The target is an NTF2 fold domain-containing protein from Flavobacteriia: MESPLIPKKENAIDYAENILFELYGKEKIQYEKPYQIHLICDYWIMTGTLPKGMKGGTFELVFDSWNGKILILKHGK

The starting binder is a nanobody, numbered sequentially and not by an antibody scheme: QVQLVESGGGLVQPRGSLRLSCAASGFTSRISFVSWYRQAPGKEREMVSTILIYNGRSNYSDSVKGRFTISRDNAKNTVYLHMNSLKPEDTAVYYCNANVLLLEPWGQGTQVTVSS

All structures and effects described here come from computation, and none has been measured in the laboratory.

What does phenylalanine in place of Tyr54, in the binder's CDR2, do to the starting design?

Result: The change is predicted to be tolerated. Both rings rest against Asp14, Tyr15 and Asn18 on a target helix, so the hydroxyl appears dispensable. The starting design remains the parent, the best design so far and the basis for the next candidate.

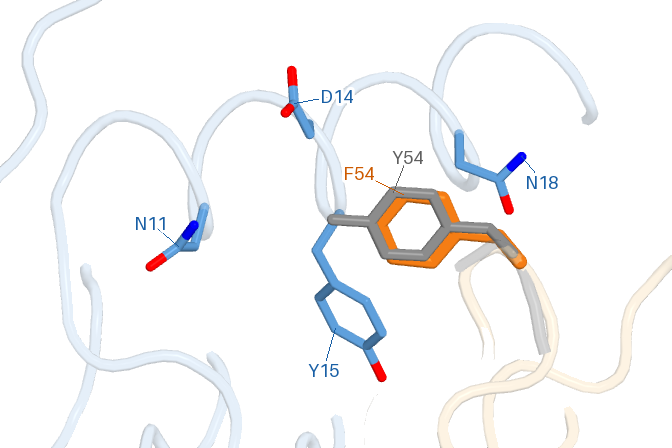
Phenylalanine in place of Tyr54 near target Asp14, Tyr15 and Asn18, with the old side chain gray, the new one orange and the target's residues blue. The close-ups each come from a single predicted structure, whose polar contacts are dashed; some don't hold up in repeat predictions, and the text doesn't count them.

How does the binder fare with threonine in place of Ser58, also in CDR2?

Result: Predicted binding is weaker, and serine stays. Either residue only grazes the target's Leu5, so the contacts do not explain the loss.

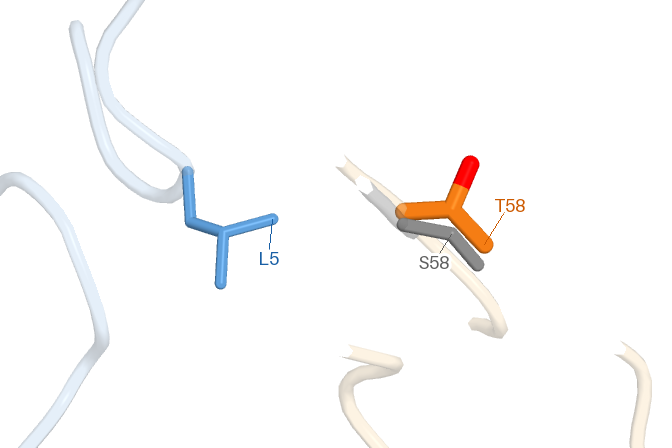
Threonine in place of Ser58, beside target Leu5.

What happens with histidine in place of Ser32 in the binder's CDR1?

Result: This is predicted to be damaging and is dropped. Serine sits against the target's Tyr15 and hydrogen-bonds to it. The larger histidine may be hard to accommodate in this parent, but the candidate has no reliable modelled pose from which to judge.

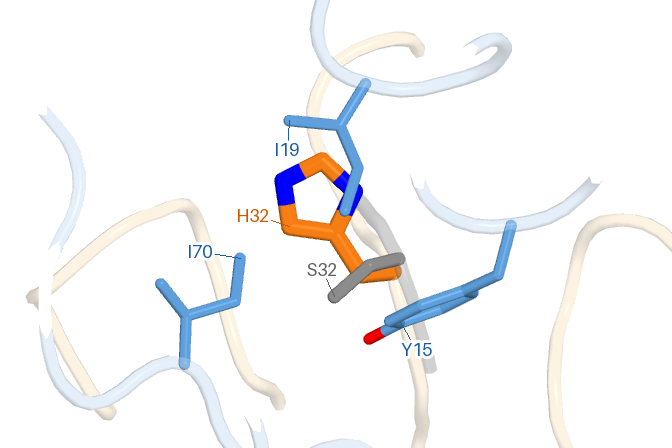
Histidine in place of Ser32, with target Tyr15, Ile19 and Ile70.

What is the effect of glycine in place of Leu101 in the binder's CDR3?

Result: Predicted binding is about the same, so the parent stands. Leucine lies against the target's Leu23 and Leu73, whereas glycine merely brushes Ile70 and Leu73. The binder's Arg30 now reaches Leu23, which may offset the lost hydrophobic contact, although its Glu104 no longer presses against target Lys69.

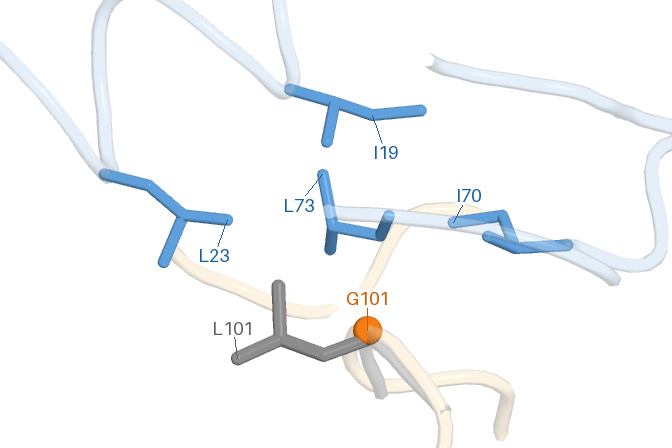
Glycine in place of Leu101, near target Leu23, Ile70 and Leu73.

What about glycine in place of Arg57 in the binder's CDR2?

Result: The change is predicted to be tolerated but is not kept. Arginine hydrogen-bonds to the backbone of target Leu5 and leans on Leu5 and Pro7. Glycine retains only a faint touch on Leu5, suggesting that those interactions add little overall.

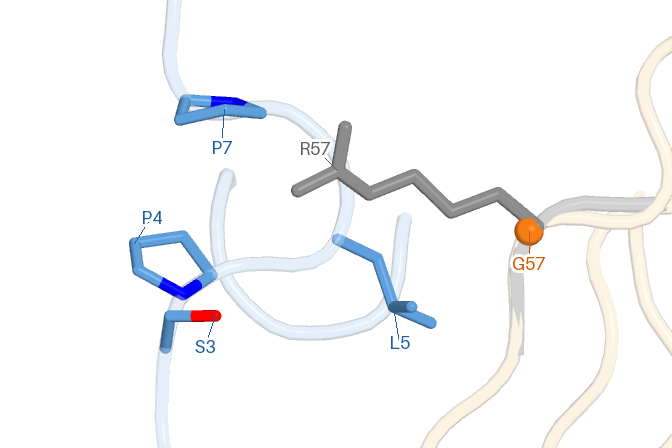
Glycine in place of Arg57, near target Leu5 and Pro7.

How does methionine in place of the binder's Leu101 compare?

Result: Predicted binding is stronger, and this candidate becomes the parent. Methionine keeps leucine's contacts with target Leu23 and Leu73 and adds Ile19. Its long, flexible side chain plausibly reaches further across this hydrophobic patch, where helix meets strand. The gain comes even though the binder's Glu104 stops packing against target Lys69.

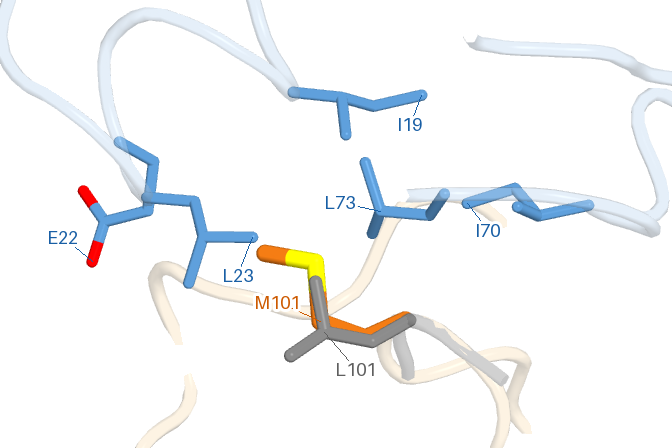
Methionine in place of Leu101, with target Ile19, Leu23 and Leu73.

With Met101 in the binder, what does phenylalanine in place of Tyr54 do?

Result: Predicted binding is essentially unchanged, and tyrosine stays. In this parent, tyrosine also hydrogen-bonds to the backbone of target Asn11. Phenylalanine gives up that bond but still covers Asp14, Tyr15 and Asn18, while the binder's Glu104 settles back against target Lys69. The ring again seems to matter more than its hydroxyl.

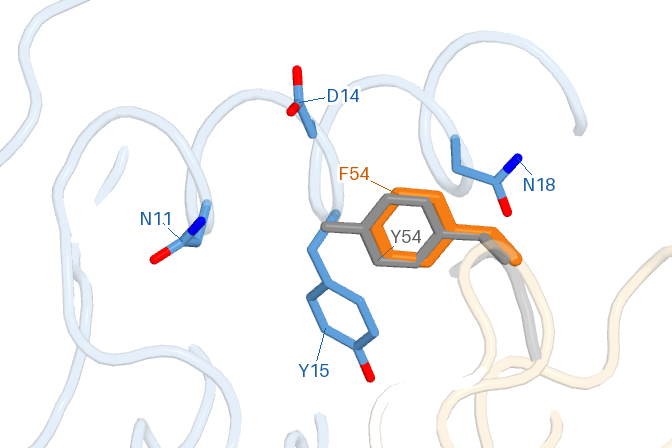
Phenylalanine in place of Tyr54, with target Asn11, Asp14, Tyr15 and Asn18.

And threonine in place of the binder's Ser58, on the same parent?

Result: It is predicted to be damaging here too, so serine is retained. Contact with target Leu5 remains marginal. Elsewhere, the binder's Asn59 gains a hydrogen bond to the backbone of target Ser3, and its Glu104 rests on target Lys69. Nothing in these contacts accounts for the decline.

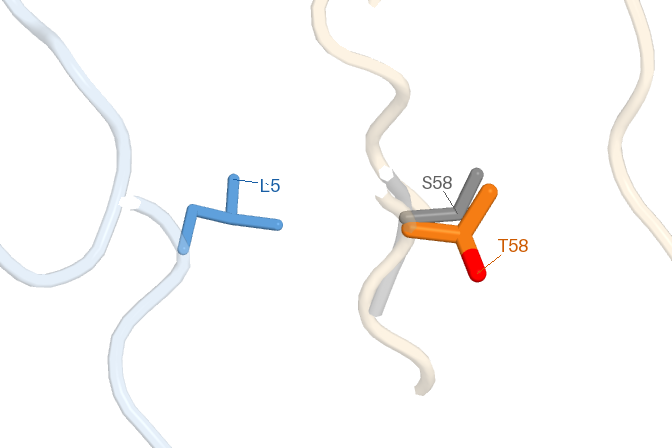
Threonine in place of Ser58, next to target Leu5.

What follows from two changes together in the binder's CDR1, histidine in place of Ser32 and asparagine in place of Phe33?

Result: The pair is predicted to be advantageous, and both are carried forward. Histidine loses serine's hydrogen bond to target Tyr15, but keeps contact with Tyr15 and Ile19 and extends to Ile70. Phenylalanine lies along the target loop of Asn67, Gly68 and Lys69. Asparagine, whose amide can both donate and accept hydrogen bonds, instead bonds to Tyr15, Lys69 and the Gly68 backbone.

Nearby, the binder's Ser35 also bonds to target Lys69, while its Met101 loses touch with target Ile19. Since histidine alone is damaging on the starting design, the smaller neighbor may be making room for it. Asparagine is not tried alone, so neither change can take the credit.

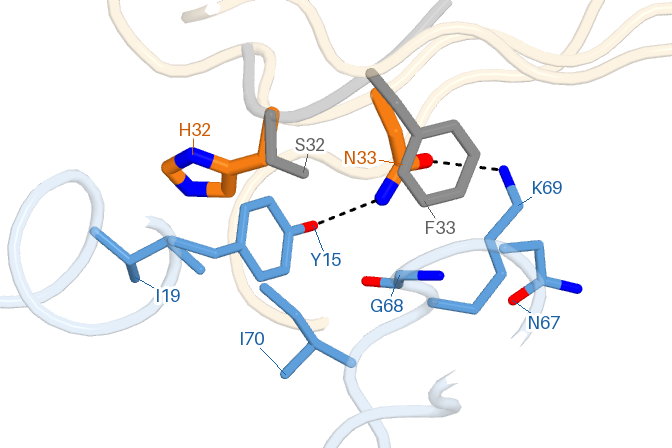
Histidine in place of Ser32 and asparagine in place of Phe33, with target Tyr15, Ile19, Gly68, Lys69 and Ile70.

What does glycine in place of Met101 do in the binder's CDR3?

Result: Predicted binding is stronger, making this the new parent. Methionine rests on target Leu23 and Leu73, which glycine hardly reaches. The binder's Arg30 gains contact with target Glu22 and its Met47 with target Lys69, while some contacts disappear, including that of binder His32 with target Tyr15.

The contacts offer no clear explanation. Methionine's earlier advantage coincides with reaching target Ile19, a contact it lacks in this parent, so a flexible glycine may now serve the loop better.

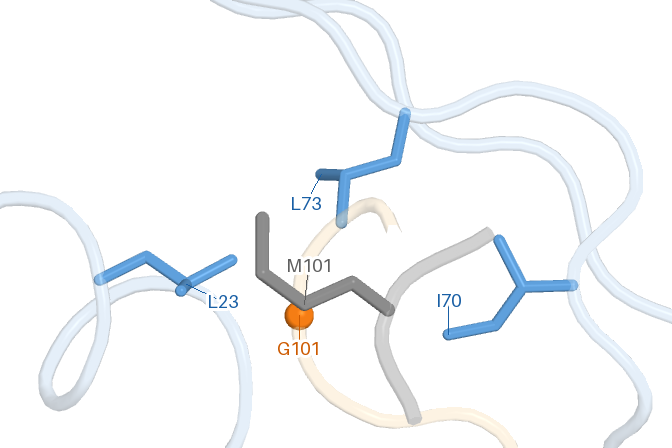
Glycine in place of Met101, with target Leu23, Ile70 and Leu73.

How does the binder respond to valine in place of His32?

Result: Predicted binding is much weaker, and histidine stays. Valine touches target Tyr15 as well as the Ile19 that histidine contacts, and the binder's Glu104 gains a salt bridge to target Lys69. However, the binder's Asn33 and Ser35 both lose their hydrogen bonds to that lysine. The cost may therefore lie in disturbing the neighboring polar network.

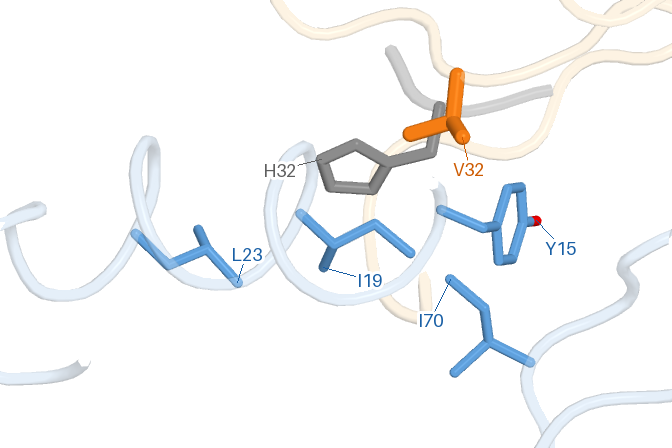
Valine in place of His32, near target Tyr15 and Ile19.

What comes of valine in place of the binder's Ser58?

Result: It is predicted to be tolerated, though not adopted. Valine skims target Leu5 just as serine does, and the binder's Arg30 slips away from target Leu23. Valine resembles threonine in shape, so branching alone seems unlikely to explain threonine's losses, although the parents differ.

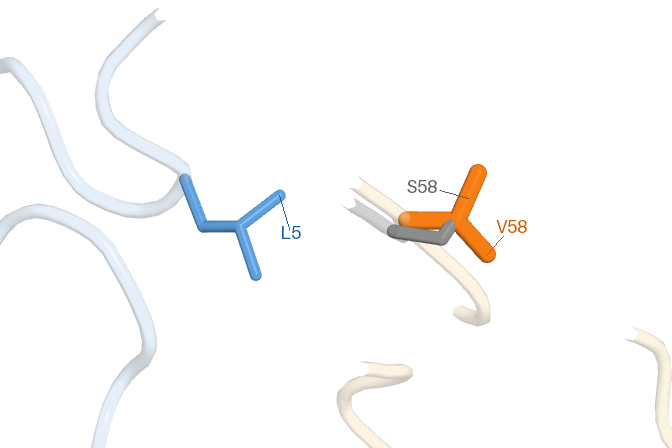
Valine in place of Ser58, beside target Leu5.

What does isoleucine in place of Leu102 do in the binder's CDR3?

Result: Predicted binding holds level, and leucine remains. Both isomers meet Leu73 on the target's strand, suggesting that either hydrophobic shape suits the spot. The binder's Arg30 loses contact with target Leu23 at no evident cost.

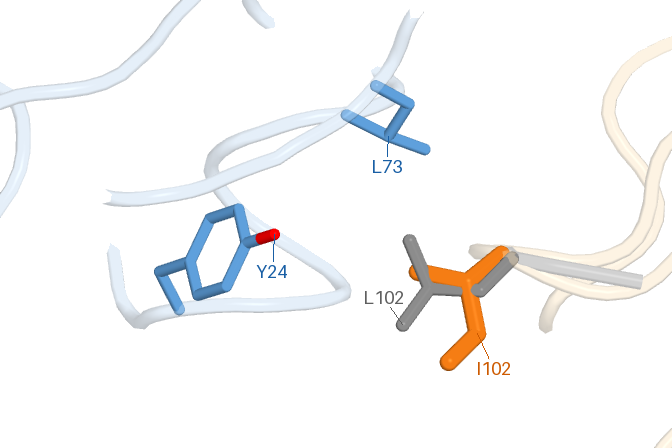
Isoleucine in place of Leu102, with target Tyr24 and Leu73.

How does alanine in place of the binder's Arg57 turn out?

Result: The change is predicted to be tolerated, and the parent is retained. Here arginine only grazes target Leu5 and Pro7, and alanine just brushes Leu5. As with glycine, the long charged side chain appears expendable.

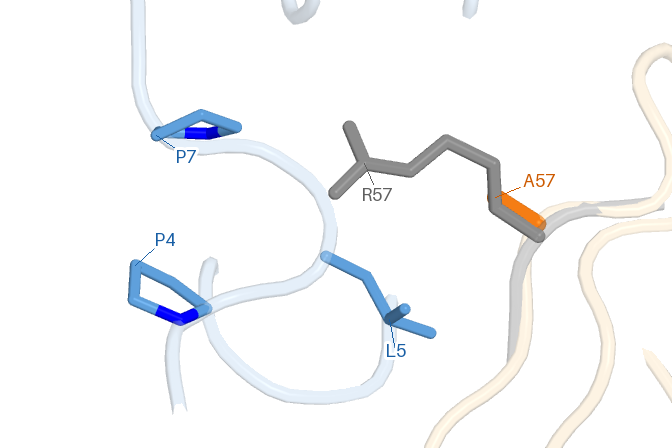
Alanine in place of Arg57, near target Leu5 and Pro7.

What happens when the binder takes both glycine in place of Leu52 in CDR2 and histidine in place of Leu102 in CDR3?

Result: The combination is predicted to be severely damaging and is discarded. In the parent, Leu52 nestles against target Leu5, Ile6 and Tyr15, while Leu102 covers target Leu73. Removing one hydrophobic side chain and making the other more polar could undermine both patches. The candidate has no dependable modelled pose, however, and the blame cannot be divided between the changes.

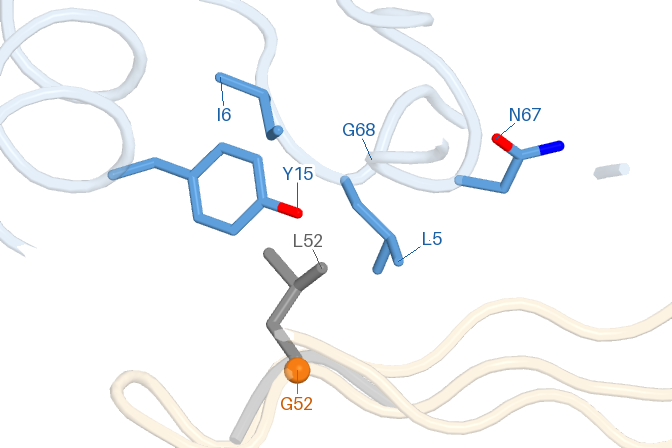
Glycine in place of Leu52, laid onto the parent's pose, with target Leu5, Ile6 and Tyr15.

What is the effect of proline in place of Thr50 in the binder's CDR2?

Result: Predicted binding is stronger, and proline is kept. It preserves threonine's contacts with target Leu5 and Asn67 and adds Met1. Its nonpolar ring may suit the target's hydrophobic N-terminal residues better than a hydroxyl does. Interactions with target Lys69 also shift: the binder's Glu104 forms a salt bridge as its Ser35 loses a hydrogen bond, so the benefit may not be purely local.

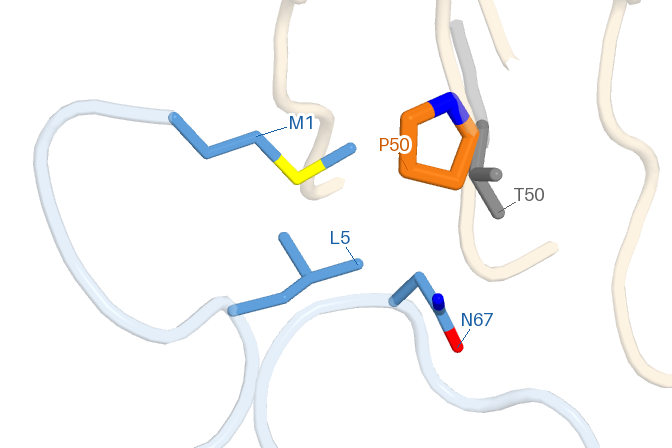
Proline in place of Thr50, with target Met1, Leu5 and Asn67.

This last candidate is the best overall, with a confidently modelled interface and much stronger predicted binding than the starting design. It carries histidine in place of Ser32, asparagine in place of Phe33, proline in place of Thr50 and glycine in place of Leu101.

Its sequence is: QVQLVESGGGLVQPRGSLRLSCAASGFTSRIHNVSWYRQAPGKEREMVSPILIYNGRSNYSDSVKGRFTISRDNAKNTVYLHMNSLKPEDTAVYYCNANVGLLEPWGQGTQVTVSS

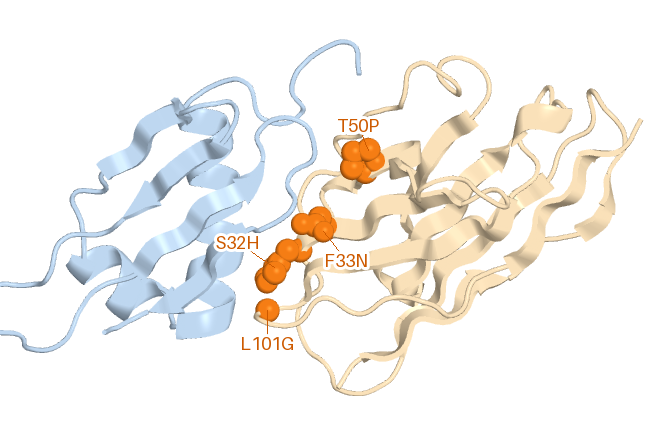
The whole final complex, with the target pale blue, the binder pale orange and the side chains that differ from the start as orange spheres.

What does this target want from a binder?

The predictions favor a polar network around the target's Lys69, flanked by hydrophobic contacts. The binder's Asn33 hydrogen-bonds to target Tyr15, Lys69 and the Gly68 backbone, with binder His32 alongside on target Ile19. The binder's Asn97 and acidic Glu104 also engage that lysine.

Nonpolar side chains at binder positions 50 and 52, here proline and leucine, suit the target's N-terminal stretch around Leu5. An aromatic ring at binder position 54 lies on the target helix, and leucine or isoleucine at 102 covers target Leu73. Binder position 57 tolerates small residues, while the preference at 101 depends on its surroundings, with glycine favored over methionine once His32 and Asn33 are present.

In the binder, the predictions argue against valine at 32, histidine at 32 while Phe33 remains, threonine at 58, and glycine at 52 combined with histidine at 102.